The target is a bacterial transcriptional regulator, or possibly one domain of it.

Target sequence: MNGPTPRNTAAPASREDWHPADIVAALRKAGWSLRRLSVHNNQYPNSFAKALARPWPKAERLIAEAIGIPPEEIWPTRHAKRLERIARRDQRAAEGRASRPRRRSANPSPTA

Starting nanobody, numbered sequentially along the chain: QVQLVESGGALVQPGGSLRLSCAASGFTDPPKATRWYRQAPGKEREWVAGMGWSPSATSYEDSVKGRFTISRDDARNTVYLQMNSLKPEDTAVYYCNVRSDGDYWGQGTQVTVSS

In silico complex, binder last:
Amino acid sequence: MNGPTPRNTAAPASREDWHPADIVAALRKAGWSLRRLSVHNNQYPNSFAKALARPWPKAERLIAEAIGIPPEEIWPTRHAKRLERIARRDQRAAEGRASRPRRRSANPSPTA
Amino acid sequence: QVQLVESGGALVQPGGSLRLSCAASGFTDPPKATRWYRQAPGKEREWVAGMGWSPSATSYEDSVKGRFTISRDDARNTVYLQMNSLKPEDTAVYYCNVRSDGDYWGQGTQVTVSS
């Protein structure tokens, strides 16, 4: 079983999140359903269907595990947005440290 | 102690074949899904192939479809990657990856495809 590729596709081969129907199909081909996966993980039936509509890292990971594809290959847009937020946060932290006024230090970093 | 060990990497000519192994040990529950990644010099690690919870739940990155086949031997807790029709661009360190109570990686095995 391979990841979903729409028949007669003209769309780019990557970079878009999979369509929910394709995710459901891949999961079913792997012997699962969102209902069964939800119940198997002590959730109300169909709870993991919410991951098709909005980010839910735990459900995404479990769906991806069952299919055998990393979640970032199923949801590349969700992944890219998360990486952008992390990079922006790290940049702001680094800029804050670099722009912080400092006197020429009388006590450089401690020695071990 | 959880451990993943890749093996089978070698120097091979273009068009050749290799079979990589990923042996898993020390897991409380046997790993259900296993993935292969690779990292070429100066590049980021990229996903190559994966097997889900069923041995028939296999998926491949586009550039390796039809050339690579993932399989497993549950009795030995080992996942294989059969690589055929190898090309110079397949040169990389190959890693297996298992997710369970954590995200586990092996140390990698070097595959070099060169004349």

All structures and binding effects described here are computed, not measured.

Problem. With the starting nanobody as the reference, what does W53Q in CDR2 do?

Solution. The variant is predicted to bind far more weakly. Binder W53 rests against target W32, L37, E65 and A66, a largely nonpolar patch that glutamine is probably too small and polar to cover. No reliable pose emerges, and tryptophan stays.

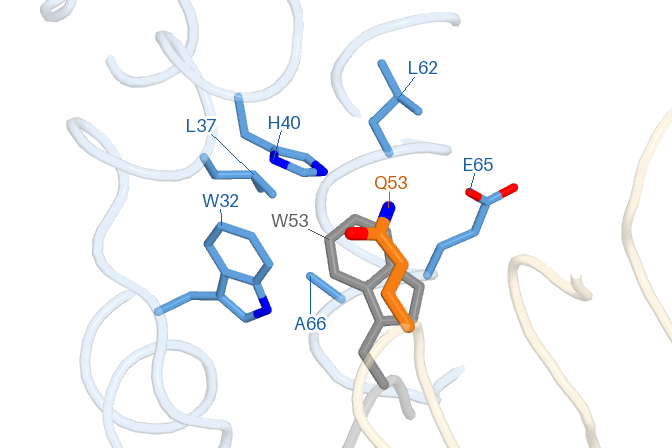
W53Q near target W32, L37, E65 and A66, with the old side chain gray, the new one orange and target residues blue. Dashes in these pictures mark polar contacts in a single prediction; some don't hold up in repeat predictions, and the text doesn't count them.

Problem. How does the CDR2 replacement S59N fare?

Solution. It is expected to give a stronger binder. Asparagine keeps serine's contact with target I69 and adds a hydrogen bond to the I67 backbone, plausibly because its amide reaches farther than a hydroxyl. This variant becomes the reference.

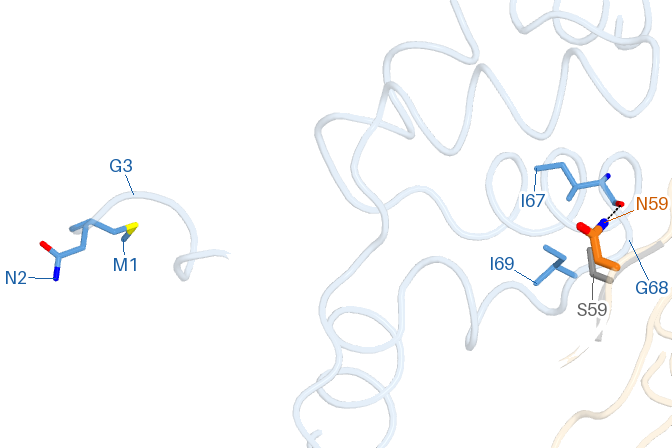
S59N with target I67, G68 and I69.

Problem. What does W53Q do with N59 in place?

Solution. Predicted binding is weaker. In this reference, tryptophan covers target W32, L37, L62, E65 and A66 and hydrogen-bonds to the backbone at the last two. Glutamine only grazes W32 and A66, and the pose moves. The broad ring seems to anchor the loop, and it is retained.

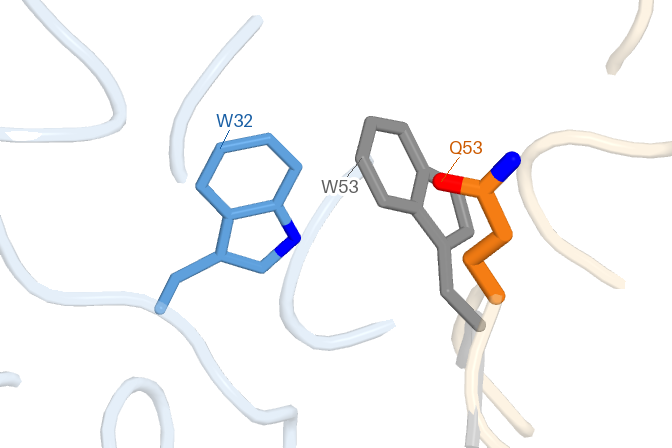
W53Q beside target W32, with the old binder laid onto the new pose.

Problem. What follows from M51L in CDR2?

Solution. The variant is predicted to bind more tightly and becomes the reference. Both side chains merely brush target G68, so direct contact does not explain the gain. Binder S54 and S56 acquire hydrogen bonds to the backbone of target A30 and K29, respectively, suggesting that leucine helps position the loop.

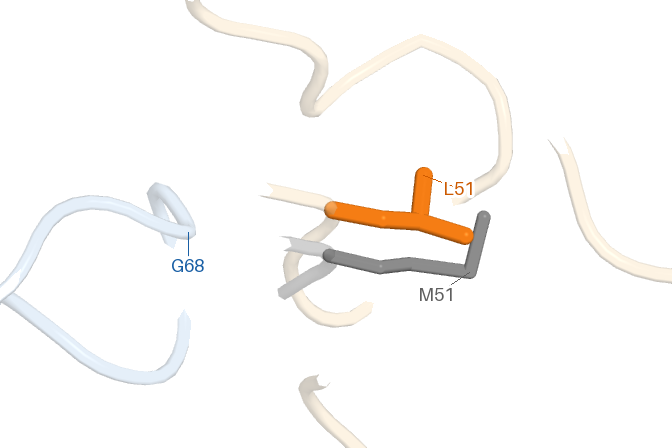
M51L beside target G68.

Problem. What is the effect of G52N, one position along?

Solution. A much weaker binder is expected. Binder G52 lies lightly against the target stretch from E65 to G68, and with asparagine no dependable pose is found. Crowding or lost backbone flexibility could be responsible. Glycine stays.

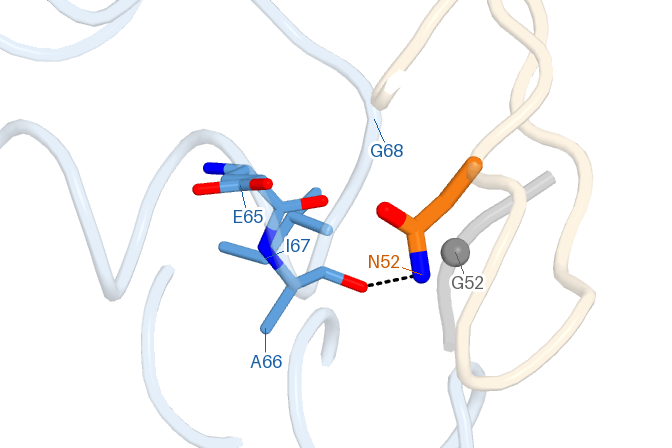
G52N with target E65, A66, I67 and G68.

Problem. How does A57S in CDR2 compare with the reference?

Solution. It is predicted to bind far more weakly and is dropped. Alanine sits against target A30, whereas serine instead hydrogen-bonds to the A66 backbone. That bond may not repay the cost of burying a hydroxyl at a nonpolar contact.

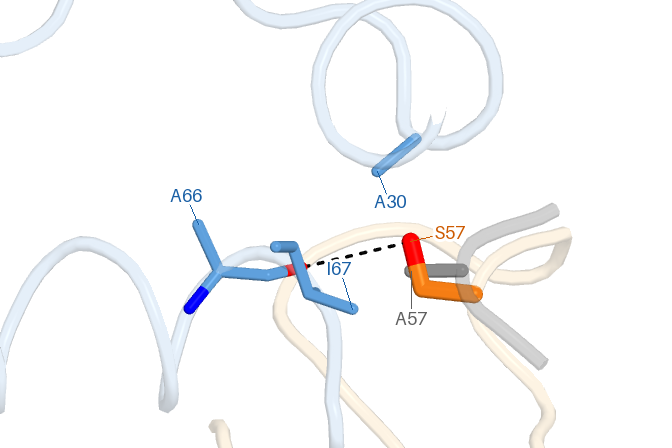
A57S with target A30, A66 and I67.

Problem. What happens with R35Y in CDR1?

Solution. Tighter binding is predicted, making this the new reference. Arginine forms a salt bridge with target E65 and touches P70; tyrosine gives up the bridge and lies across G68, I69 and P70. Binder Y37 gains contact with target P70 and a hydrogen bond to E72, while hydrogen bonds from binder W53 and S56 to the target backbone disappear. A flat ring appears to suit this loop better than a charged chain.

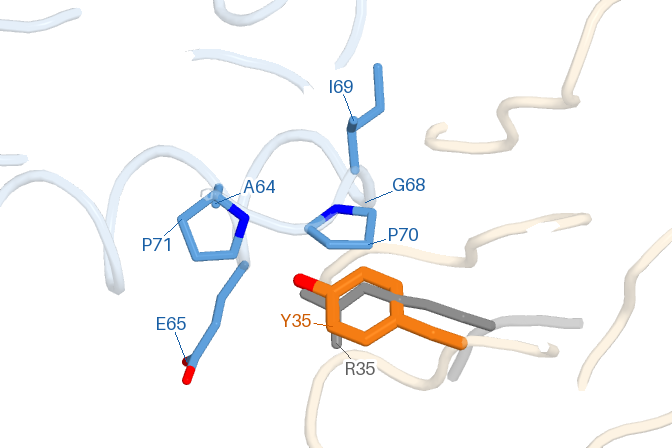
R35Y with target E65, G68, I69 and P70.

Problem. What does Y35T do at the same position?

Solution. This variant is expected to be a weaker binder. Threonine retains target P70 but loses G68 and I69, probably for lack of reach. Binder S56 recovers its bond to the target K29 backbone, yet the reference keeps tyrosine.

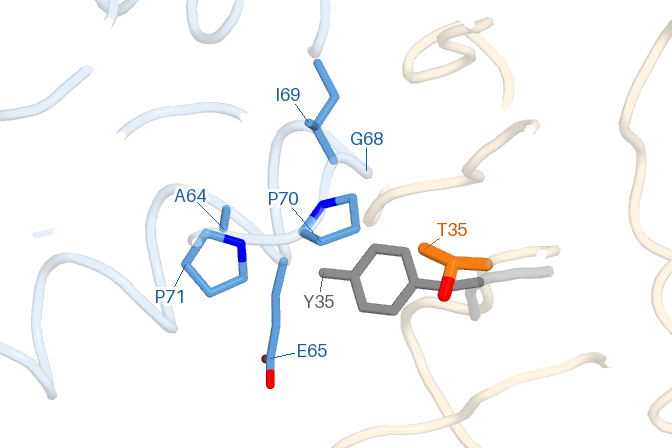
Y35T with target G68, I69 and P70.

Problem. How does G52R in CDR2 fare?

Solution. Predicted binding is much weaker, so it is discarded. Where glycine made only light contact, arginine presses on target A30 and G68 and hydrogen-bonds to the backbone of A30 and A66. But the pose shifts, taking binder W53 off target W32 and L37, and binder A33 off target E65. The new contacts apparently cannot replace those displaced.

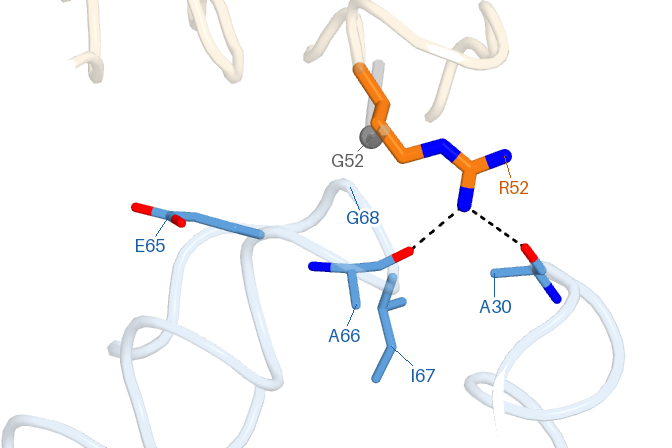
G52R with target A30, A66 and G68.

Problem. What about G52L?

Solution. Leucine, too, is expected to make a far weaker binder, and no trustworthy pose is obtained. Since it is nonpolar, the difficulty beside target E65 to G68 is more likely shape than polarity. Glycine remains.

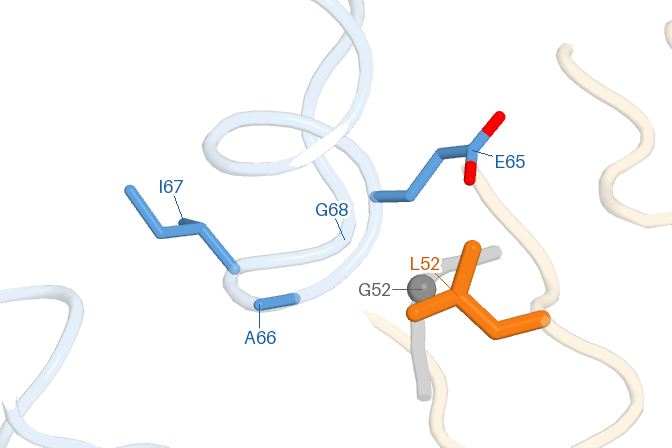
G52L with target E65, A66, I67 and G68.

Problem. How does Y35V in CDR1 compare with the reference?

Solution. The variant is predicted to bind more weakly and is set aside. Of tyrosine's target partners, valine keeps only P70, which binder Y37 now stops packing against. The S56 bond to the target returns, as with threonine, but nonpolar character alone does not seem to substitute for the ring's area.

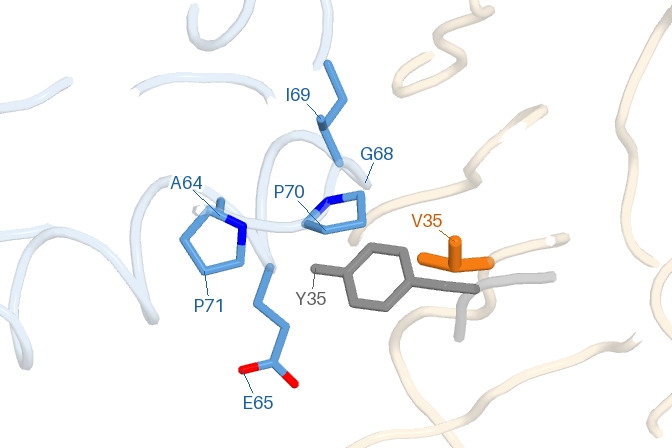
Y35V with target G68, I69 and P70.

Problem. What is the effect of S100L in CDR3?

Solution. Predicted binding is essentially unchanged. Serine and leucine both just skim target R61 and E65, so the extra nonpolar bulk seems to find nothing to fill. The reference stands.

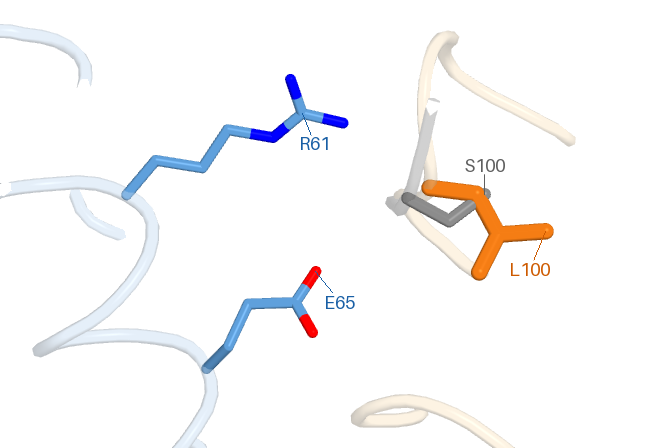
S100L with target R61 and E65.

Problem. And S100Y?

Solution. It is expected to bind about as well as the reference, which keeps serine. Light contact with target R61 and E65 gives way to a backbone hydrogen bond with R61, an interaction that needs no aromatic ring.

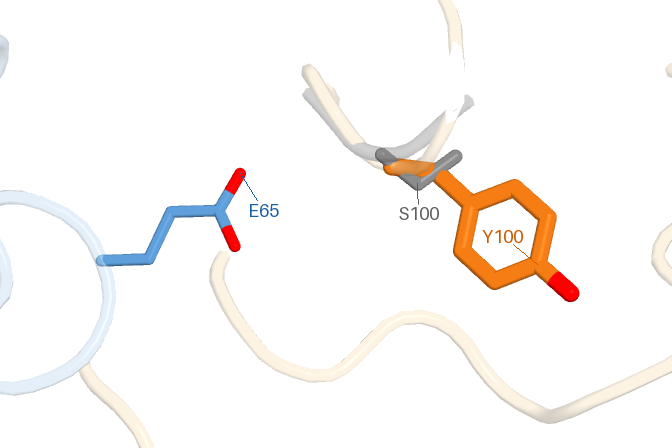
S100Y beside target E65.

Problem. What follows from S56Y in CDR2?

Solution. Little change in binding is predicted. Serine grazes target K29, while tyrosine settles against A30 and G31. This added contact may be too peripheral to matter, and the replacement is not kept.

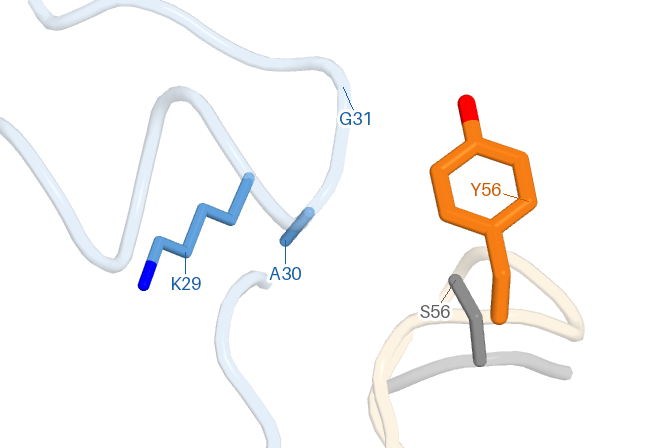
S56Y with target K29, A30 and G31.

Problem. What does Y35S in CDR1 do?

Solution. A weaker binder is expected, so tyrosine stays. Serine hardly reaches target G68 and P70, the pose moves, and binder Y37 loses its hydrogen bond to target E72. Binder W53 and S56 regain bonds to the target backbone, but these apparently do not offset the missing ring.

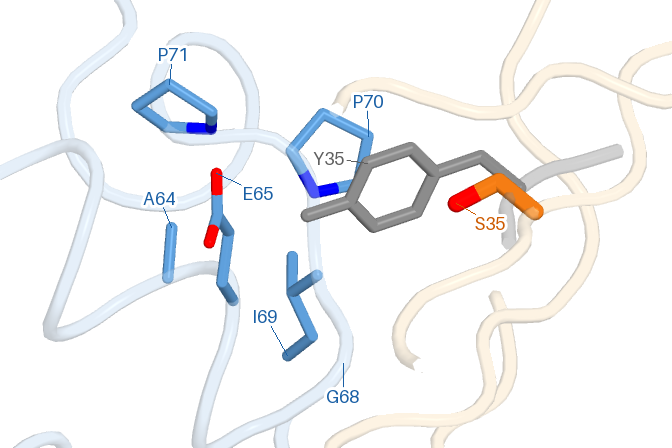
Y35S with target G68, I69 and P70.

Problem. How does G52V in CDR2 fare?

Solution. Predicted binding is about level with the reference, which is retained. Valine fits against target E65 and G68 in a shifted pose. Binder P55 gains target W32 and A66, and binder E44 gains target A13, while binder A33, Y35 and Y37 each lose a contact. Compact valine seems to permit an even trade that asparagine, leucine and arginine do not.

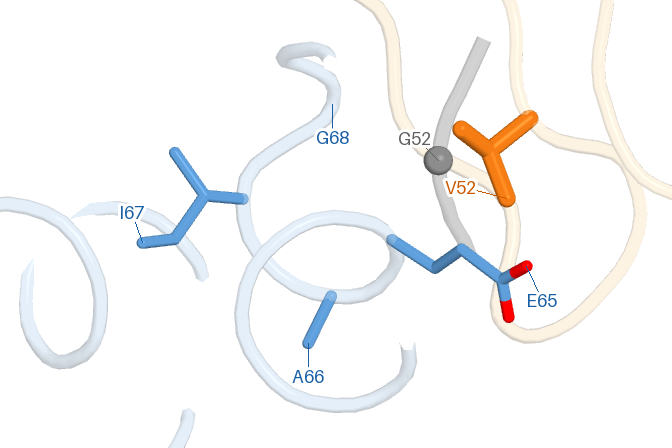
G52V with target E65, A66, I67 and G68.

Problem. What happens with A57I in CDR2?

Solution. The variant is predicted to bind about equally well and is not adopted. Isoleucine keeps alanine's contact with target A30 and adds I67. Binder W53 gains a hydrogen bond to target E65, while binder Y37 and S54 lose theirs. Taken with A57S, this suggests the site tolerates bulk better than polarity.

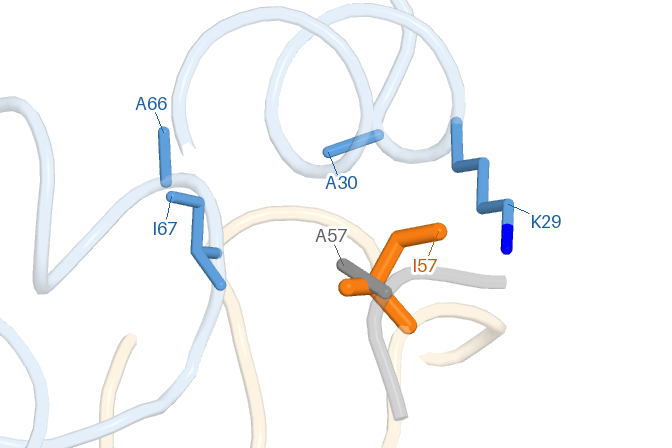
A57I with target A30 and I67.

Problem. What is the effect of G50P in CDR2?

Solution. Far weaker binding is predicted, and glycine stays. Proline presses on target G68, which glycine only brushed, and the pose changes. Binder L51 gains target E65, but binder Y35 leaves target G68 and binder W53 leaves target W32 and L37. The rigid ring probably misaligns both aromatic anchors.

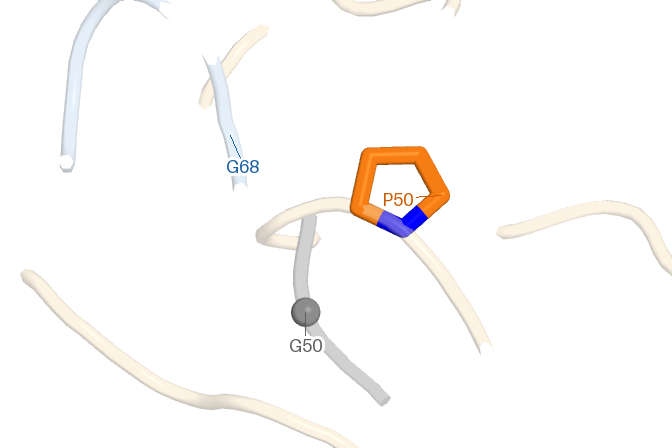
G50P beside target G68.

The best design carries R35Y/M51L/S59N. Its interface is modelled with confidence, and it is expected to be a much stronger binder than the starting nanobody.

Final sequence: QVQLVESGGALVQPGGSLRLSCAASGFTDPPKATYWYRQAPGKEREWVAGLGWSPSATNYEDSVKGRFTISRDDARNTVYLQMNSLKPEDTAVYYCNVRSDGDYWGQGTQVTVSS

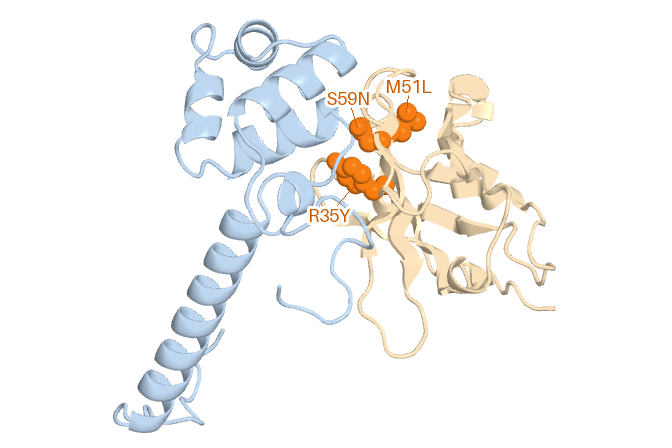
The final complex, with the target pale blue, the binder pale orange and the side chains that differ from the start as orange spheres.

For this target, the predictions favor two aromatic anchors: binder W53 on the helical patch around target W32, L37, L62 and A66, and binder Y35 across the target loop from G68 to P70. They also favor asparagine at binder position 59, bonding to the target backbone, leucine at 51, and a nonpolar side chain at 57 facing target A30. Binder A33, Y37, W47, S54 and R99, which forms a salt bridge with target E72, complete the modelled interface, though none is varied here.

The predictions argue against small side chains at binder position 35, glutamine at 53, serine at 57 and proline at 50. Position 52 is safest as glycine, with valine the only tolerated replacement among those tried, and extra bulk at 56 or 100 brings no predicted benefit. Above all, they disfavor new contacts that come at the price of displacing W53.